An isoleucine in a glycine-rich loop lies at the center of this site on CcmA, a cell shape determination protein from Sphingomonas. The binder is a nanobody, and in this document its structures and binding effects come from computation, not from observation.

Target sequence: MENIAGIINESVVVDHDTDLGGIVNGNVTVNPGCLLRLGGIVGGDVILQPGARLHMTGILNGRVVHV

Starting nanobody: QVQLQESGGGLVMTGGSLRLSCAVSGRTSSLFLMAWFRQAPGKEREFVSGMKLDDGSTYSADSVKDRFTISRDKTKNTVYLQMNSLKPEDTAVYYCAAGSSDYDDGSLSPNGKSYWGQGTQVTVSS

A model of the two together, with the target as the first chain:
């Protein structure tokens, strides 16, 4: 599981299972079959591609979008 | 389960200061993350400052990091945003938000919720 702990001021693509404890000031796209554990902050949308999963305990400013 | 109520907004001159409060009530034991966002007219809501409640770590957007400070009064279940050196571009509705570690039954589907207040207006005049 990859970890994101800092501040990223752009949109991010998650291409393997990821624990986001930091802040993304942008959208987060979760690639097919990947899990995002969102314990931090996303300023944009979380975009779930087919088979992607989200476990959210943090703060999502935007929407969860299923593609 | 959790209710957030912002207060402390108002009209202030450029260079002035305000302190916003976010009173937290309800089932607060699972809260681990608090943050402030703001929305200016015609713009999207944006992150301002946040705090992890377990270790007190704070985070701030670059545009405010030298001027705004998030803090907490654990005994009153209240989170603050101290805003100094205010500028007209800080004019916005300010929202308090909370992240919760709601019960996790082992599901890999979303099982938490973000909590949001109703907002408080801050207007900074020239």
């Amino acid at each position: 599981m990859e970890n994101i702990a800092g501040i990223i001021n752009e949109s991010v693509v998650v291409d393997h299972d990821t624990d986001l404890g930091g802040i993304v000031n942008g959208n987060v796209t979760v690639n097919p079959g990947c899990l995002l554990r969102l314990g931090g902050i996303v300023g944009g949308d979380v975009i779930l591609q087919p088979g992607a999963r989200l476990h959210m305990t943090g703060i999502l400013n935007g929407r969860v979008v299923h593609v | 389960q959790v209710q957030l109520q912002e207060s402390g907004g108002g009209l202030v001159m450029t260079g002035g200061s305000l302190r916003l409060s976010c009173a937290v009530s309800g089932r607060t034991s699972s809260l681990f993350l608090m943050a402030w966002f703001r929305q200016a007219p015609g713009k999207e809501r944006e992150f301002v400052s946040g705090m992890k409640l377990d270790d007190g770590s704070t985070y701030s957007a670059d545009s405010v990091k030298d001027r705004f400070t998030i803090s907490r009064d654990k005994t009153k279940n209240t989170v603050y945003l101290q805003m100094n050196s205010l500028k007209p571009e800080d004019t916005a509705v300010y929202y308090c938000a909370a992240g919760s570690s709601d019960y996790d039954d082992g599901s890999l589907s979303p099982n938490g919720k973000s909590y949001w207040g109703q907002g408080t207006q801050v207007t900074v005049s020239s």

Residues are numbered sequentially along each chain, not by an antibody scheme. That central isoleucine, the target's Ile59, is initially surrounded by the binder's Leu33, Phe37, Ala97, Ser114 and Trp116. Nearby, the target's Leu54, His55 and Met56 lie in a strand, while the rest of the site consists of loops. Each variant is made from, and compared with, the best design so far, called the template.

## Ser114→Asn

Would Ser114→Asn in CDR3 make the binder better? Probably, yes: predicted binding improves, and this variant becomes the template.

Like serine, asparagine hydrogen-bonds to the target's backbone at Gly58 and Leu60 and rests against Ile59. The differences appear elsewhere. The binder's Pro110 now meets the target's His55, and its Asn111 touches Leu54 and hydrogen-bonds to the Met56 backbone, although its Phe32 leaves Gly39. The longer side chain may seat CDR3 better along the target strand.

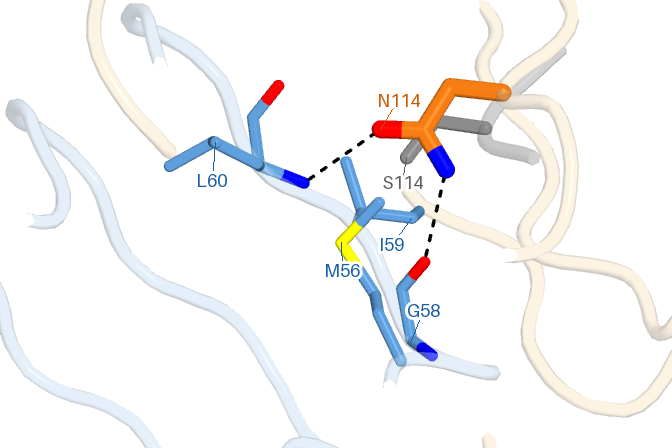
Ser114→Asn is shown with the old side chain in gray, the new one in orange, and the target's Met56, Gly58, Ile59 and Leu60 in blue. Dashes in these pictures mark polar contacts in a single prediction; the text counts only contacts that most of the models share.

## Lys52→Ala

In what direction, if any, would Lys52→Ala in CDR2 move binding? Steeply downward, by prediction, so the template stands.

Lysine donates a hydrogen bond to the backbone of the target's Gly21, whereas alanine makes no lasting contact. The binder's Tyr59 also loses the target's Ile7, and its Pro110 loses His55. Position 52 seems to need a polar group with enough reach to anchor CDR2.

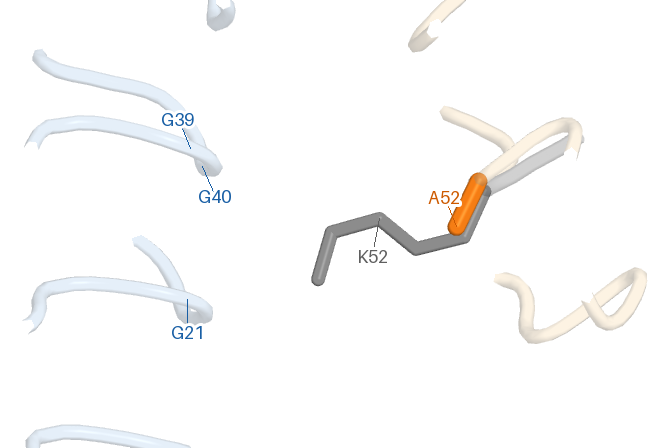
Lys52→Ala is shown near the target's Gly21, Gly39 and Gly40.

## Ala35→Met and Asn114→Gly

Do Ala35→Met and Asn114→Gly leave the target bound more firmly than the template does? No, far less firmly in the prediction, and neither is kept.

The variant has no reliable bound arrangement. In the template, Ala35 of CDR1 grazes the target's Ile41 and Ile59, so methionine may crowd them. Glycine, meanwhile, removes the side chain that bonds to the target's Gly58 and Leu60. Either could be responsible.

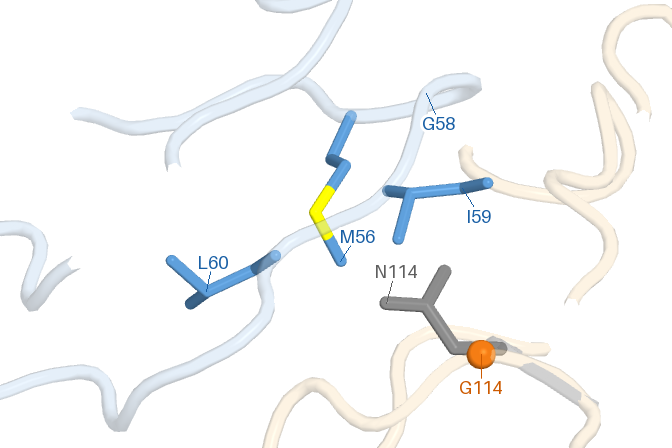
Asn114→Gly is laid onto the template's pose beside the target's Met56, Gly58, Ile59 and Leu60.

## Asn111→Gln and Gly112→Tyr

Will Asn111→Gln and Gly112→Tyr in CDR3 let the binder engage the target more strongly? No, the expected engagement is much weaker, and both are dropped.

Glutamine gives up asparagine's contacts with the target's Leu54 and Met56. Tyrosine leans on those residues instead, but without glycine's backbone hydrogen bond to Met56. The binder shifts, and its Tyr59 and Pro110 lose the target's Ile7 and His55. Fitting in the ring may push the loop out of place.

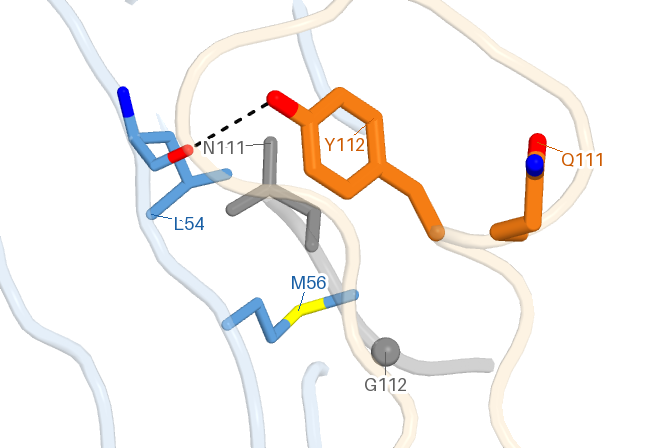
Gly112→Tyr and Asn111→Gln are shown by the target's Leu54 and Met56, with the old binder laid onto the new pose.

## Ala97→Phe and Tyr103→Leu

Do Ala97→Phe and Tyr103→Leu in CDR3 impair binding? Yes, predicted binding is severely impaired, and the template remains.

No trustworthy complex emerges. Ala97 sits directly against the target's Ile59, while Tyr103 has no consistent target contact. A ring crowding Ile59 is the likelier cause, though the pair does not isolate it.

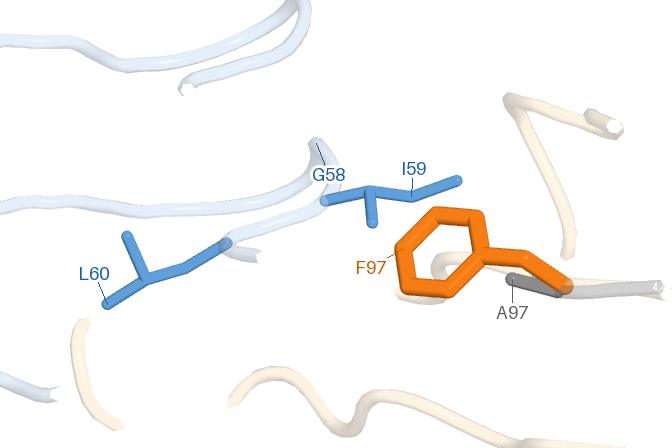
Ala97→Phe is laid onto the template's pose near the target's Gly58, Ile59 and Leu60.

## Lys52→His and Asn111→Ile

Up, down or flat: how do Lys52→His and Asn111→Ile affect binding? Up, in the prediction, and the new template carries both alongside Asn114.

Histidine preserves the hydrogen bond to the target's Gly21 backbone. Isoleucine gives up the bond to the Met56 backbone but still contacts Leu54 and Met56, greasy side chains that suit a hydrocarbon partner. The binder's Tyr59 also gains a hydrogen bond to the target's Ala5 backbone and contact with Gly22. Neither substitution can be credited separately.

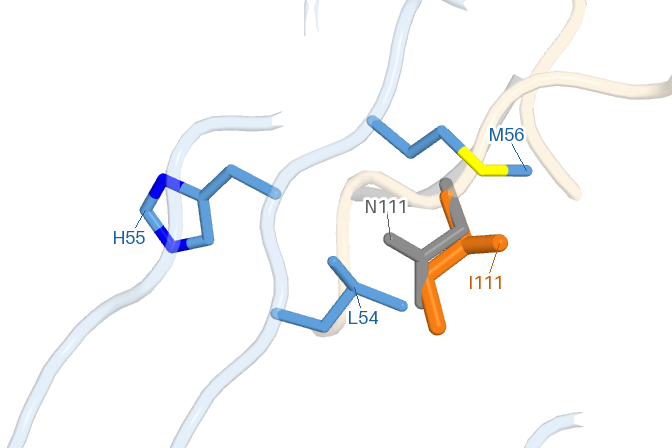
Asn111→Ile is shown against the target's Leu54, His55 and Met56.

## Ala98→Val and Gly112→Ser

Would Ala98→Val and Gly112→Ser in CDR3 make the binder better? Probably not; it looks far worse in the model, and both are discarded.

Valine, like alanine, only brushes the target's Ile59. Serine loses glycine's backbone bond to the target's Met56, and the binder's Pro110 loses both its own Met56 backbone bond and its His55 contact. The binder's Phe32 regains the target's Gly39. Even a small side chain at 112 may disturb the pairing of backbones, although valine could contribute.

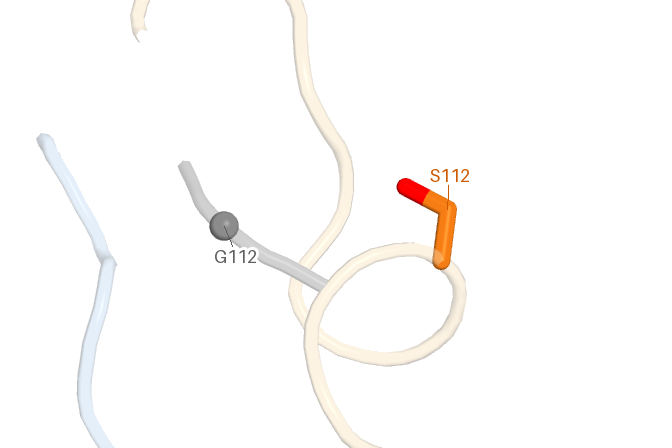
Gly112→Ser is shown with the old binder laid onto the new pose and no target residue near enough to draw.

## Phe32→Tyr and Ser101→Leu

Which way, if any, would Phe32→Tyr in CDR1 and Ser101→Leu in CDR3 move binding? Downward, as computed, so the template stays.

Either ring at 32 rests on the target's Thr57, and leucine presses against that threonine where serine hardly reaches it. No contact is lost, so the contacts leave the decline unexplained.

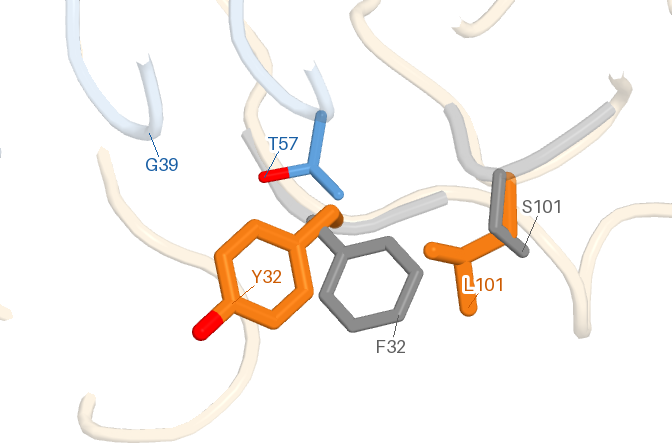
Phe32→Tyr and Ser101→Leu are shown with the target's Gly39 and Thr57.

## Asn114→Arg

Does Asn114→Arg leave the target more firmly bound? No, it is predicted to be held much less firmly, and asparagine stays.

Arginine touches the target's Met56 but abandons Ile59 and the backbone bonds to Gly58 and Leu60. It can donate hydrogen bonds, but its donors probably lie too far along the side chain for this spot.

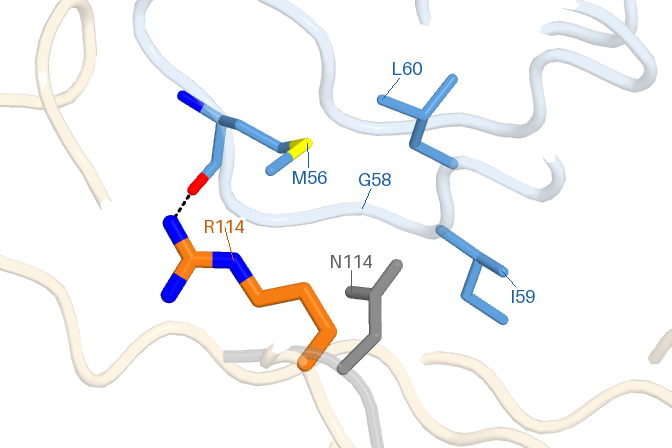
Asn114→Arg is shown among the target's Met56, Gly58, Ile59 and Leu60.

## Ser100→Thr and Gly112→Val

Will Ser100→Thr and Gly112→Val in CDR3 strengthen engagement? No, modelled engagement is far weaker, and neither is carried forward.

Threonine loses serine's backbone bond to the target's Thr57. Valine reaches the target's Met56, Leu60 and Val64, but the Met56 backbone bonds from binder positions 110 and 112 disappear. The binder's Pro110 and Phe37 also lose the target's His55 and Ile41, respectively. New hydrophobic contact apparently cannot replace backbone pairing.

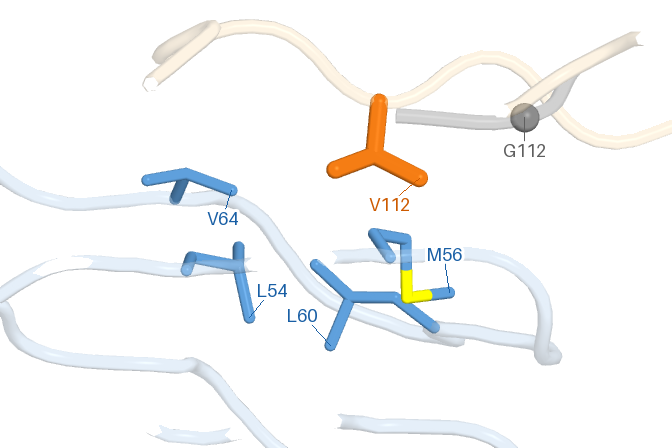
Gly112→Val is shown by the target's Leu54, Met56, Leu60 and Val64, with the old binder laid onto the new pose.

## Asn114→Leu

Does Asn114→Leu impair binding? Yes, heavily, according to the prediction, and it is set aside.

The binder cannot be placed with confidence. Leucine is close to asparagine in size but cannot hydrogen-bond through its side chain to the target's Gly58 and Leu60, which suggests that filling the space is not enough.

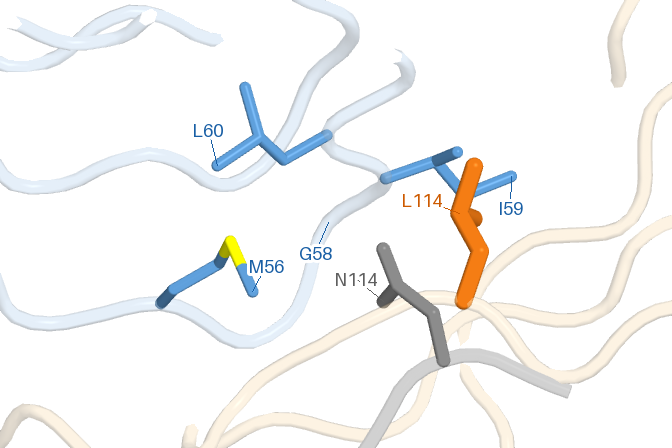
Asn114→Leu is laid onto the template's pose beside the target's Met56, Gly58, Ile59 and Leu60.

## Asn114→Asp

Does Asn114→Asp send binding up, down or nowhere? Sharply down, as modelled, leaving the template unchanged.

Aspartate keeps the bond to the target's Leu60 backbone but loses Gly58 and Ile59, and the binder's Pro110 loses its backbone bond to Met56. Asparagine and serine can both donate and accept hydrogen bonds, whereas charged aspartate only accepts. That likely leaves part of the target loop unsatisfied.

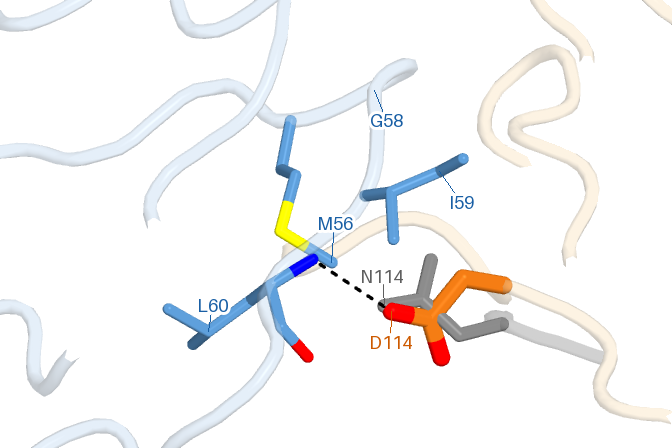
Asn114→Asp is shown with the target's Met56, Gly58, Ile59 and Leu60.

## Asn114→Phe

Would Asn114→Phe make the binder better? Probably not; the prediction is much worse, and asparagine is retained.

The model finds no dependable way to dock this variant. A bulky ring offers no ordinary hydrogen bonds to the target's Gly58 and Leu60, and it may not fit beside Ile59.

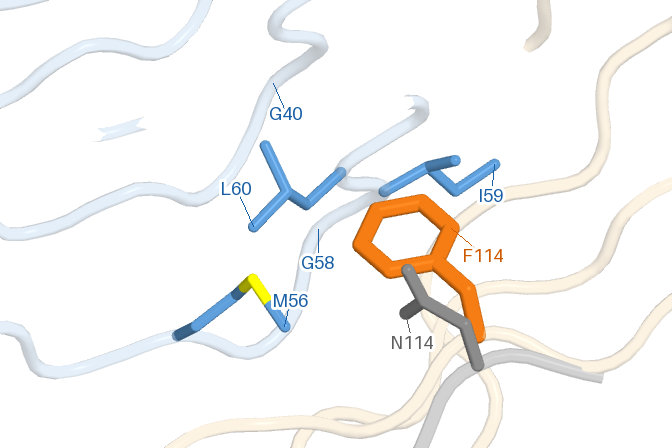
Asn114→Phe is laid onto the template's pose near the target's Gly40, Met56, Gly58, Ile59 and Leu60.

## Tyr59→His and Tyr103→Gly

In what direction would Tyr59→His in CDR2 and Tyr103→Gly in CDR3 move binding? Downward, by prediction, and both are left behind.

Histidine still meets the target's Ile7 and Ile23 but loses Gly22 and the Ala5 backbone bond, perhaps because it is shorter. Glycine removes Tyr103's faint contact with the target's Met56 and Thr57 and may loosen CDR3, so the cause could be shared.

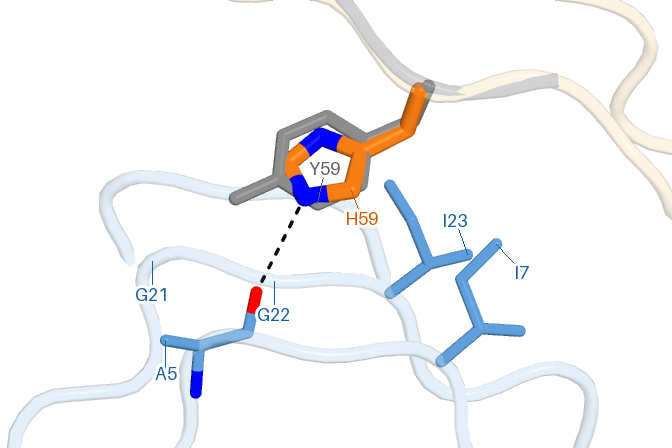
Tyr59→His is shown with the target's Ala5, Ile7, Gly21, Gly22 and Ile23.

## Phe32→Tyr and Gly99→Tyr

Is the target held more firmly with Phe32→Tyr and Gly99→Tyr? No, far less firmly in the model, and the template stands.

The binding arrangement becomes uncertain. Gly99 of CDR3 skims the target's Thr57, Gly58 and Ile59, probably leaving little room for a ring. Tyr32 still reaches the target's Thr57 when paired with Leu101, so suspicion falls mainly on position 99.

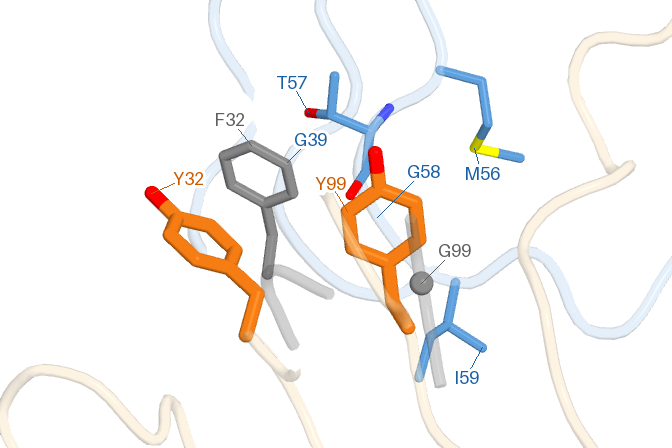
Gly99→Tyr and Phe32→Tyr are shown near the target's Gly39 and Met56 through Ile59.

## Tyr59→Phe and Ala98→Leu

Will Tyr59→Phe and Ala98→Leu let the binder engage more strongly? No, less strongly, as computed, and neither is adopted.

Phenylalanine keeps contact with the target's Ile7, Gly22 and Ile23 but lacks the hydroxyl that bonds to the Ala5 backbone. Leucine at 98 still only grazes the target's Ile59. Both replacements of the binder's Tyr59 lose the Ala5 bond, hinting that it matters, though each comes with another substitution.

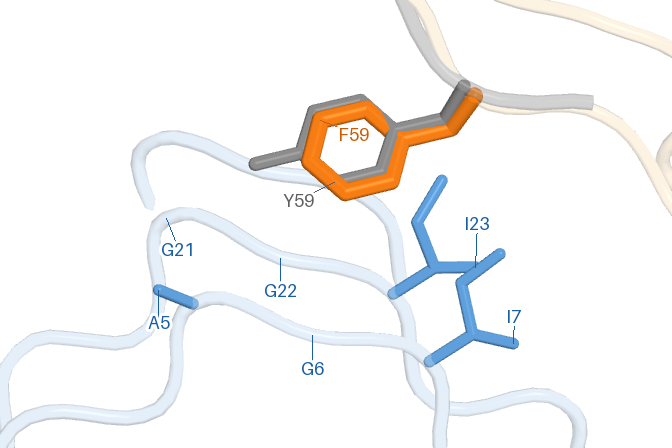
Tyr59→Phe is shown beside the target's Ala5 through Ile7 and Gly21 through Ile23.

## Ser101→Ile

Does Ser101→Ile impair binding? Yes, predicted binding falls greatly, so serine stays.

Isoleucine makes fuller contact with the target's Thr57, and the binder's Tyr59 gains a hydrogen bond to the target's Gly21 backbone. These gains do not explain the outcome. With leucine here also part of a poorer variant, this position may disfavor hydrophobic bulk.

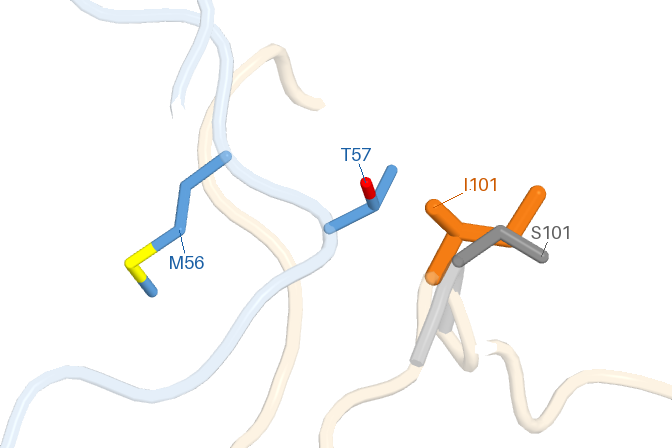
Ser101→Ile is shown next to the target's Met56 and Thr57.

## Leu33→Ala and Pro110→Ile

Up, down or flat: what do Leu33→Ala in CDR1 and Pro110→Ile in CDR3 do to binding? Down, in the prediction, and both are dropped.

Alanine keeps the target's Ile59 but loses Gly40, Ile41 and Gly58. Isoleucine exchanges proline's His55 contact and Met56 backbone bond for Leu54 and Val64. The binder's Arg45, His52 and Ser109 gain bonds to the target's backbone at Asn61, Gly39 and Leu54, respectively. However, its Ser100 loses the Thr57 bond, and its Ile111 leaves Leu54 and Met56. A thinner hydrophobic center and a rearranged CDR3 could both contribute.

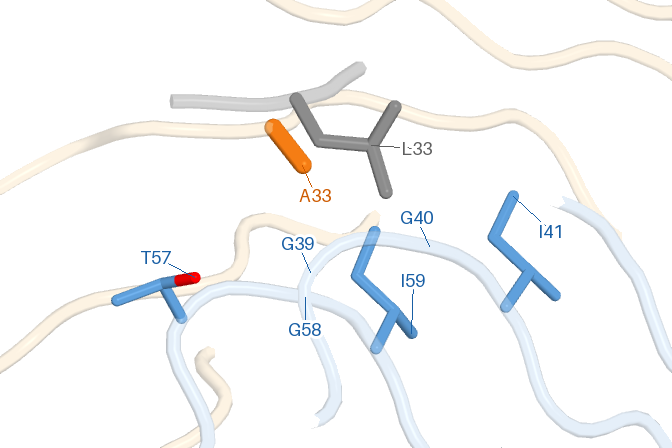
Leu33→Ala is shown with the target's Gly39 through Ile41 and Thr57 through Ile59.

## Ile111→Val

Would Ile111→Val make the binder better? Probably not; predicted binding looks about the same, and the template keeps isoleucine.

Valine contacts the target's Leu54 and Met56 just as isoleucine does, so the extra carbon appears to matter little.

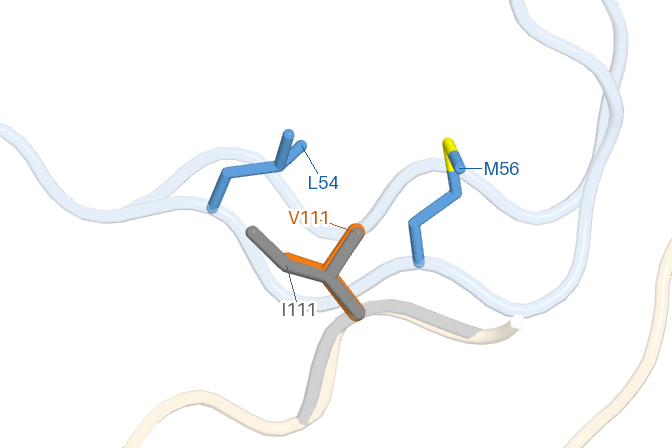
Ile111→Val is shown against the target's Leu54 and Met56.

## What the target wants

The best design carries Lys52→His, Asn111→Ile and Ser114→Asn. It is predicted to bind far better than the starting nanobody, with a confidently modelled interface.

Final sequence: QVQLQESGGGLVMTGGSLRLSCAVSGRTSSLFLMAWFRQAPGKEREFVSGMHLDDGSTYSADSVKDRFTISRDKTKNTVYLQMNSLKPEDTAVYYCAAGSSDYDDGSLSPIGKNYWGQGTQVTVSS

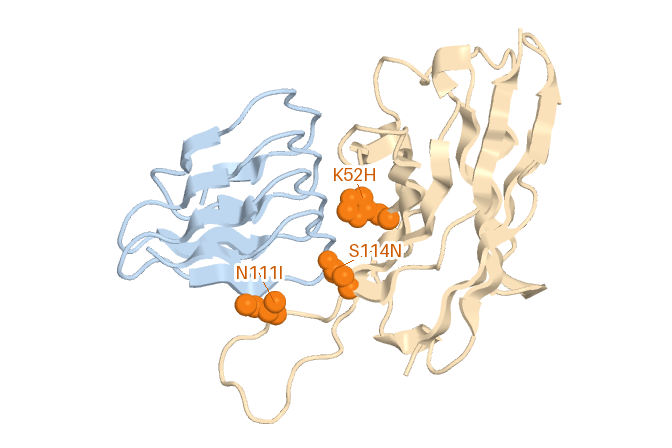
The final complex has the target in pale blue, the binder in pale orange, and the side chains changed from the start as orange spheres.

The predictions favor a hydrophobic center ringed by hydrogen bonds to the target's backbone. The binder's Leu33, Phe37, Ala97 and Trp116 surround the target's Ile59, its Phe47 covers Ile23 and Ile41, and its Arg45 bonds to Asn61.

In CDR3, position 114 needs a compact, neutral, polar side chain, preferably asparagine, for the target's Gly58 and Leu60. The binder's Ser100, Pro110 and Gly112 pair with the target's backbone at Thr57 and Met56, and isoleucine or valine at 111 suits Leu54 and Met56. In CDR2, the predictions favor a donor such as histidine at 52 for the target's Gly21, and tyrosine at 59 to reach Ala5 while covering Ile7 and Ile23.

They argue against charged or hydrophobic side chains at binder position 114, alanine at 52 and isoleucine at 101. Less certainly, because the evidence comes from paired substitutions, they disfavor any side chain at 112 and added bulk at 35 or 97 through 100. Extra contact is a poor trade here when it costs a backbone hydrogen bond along the target's strand.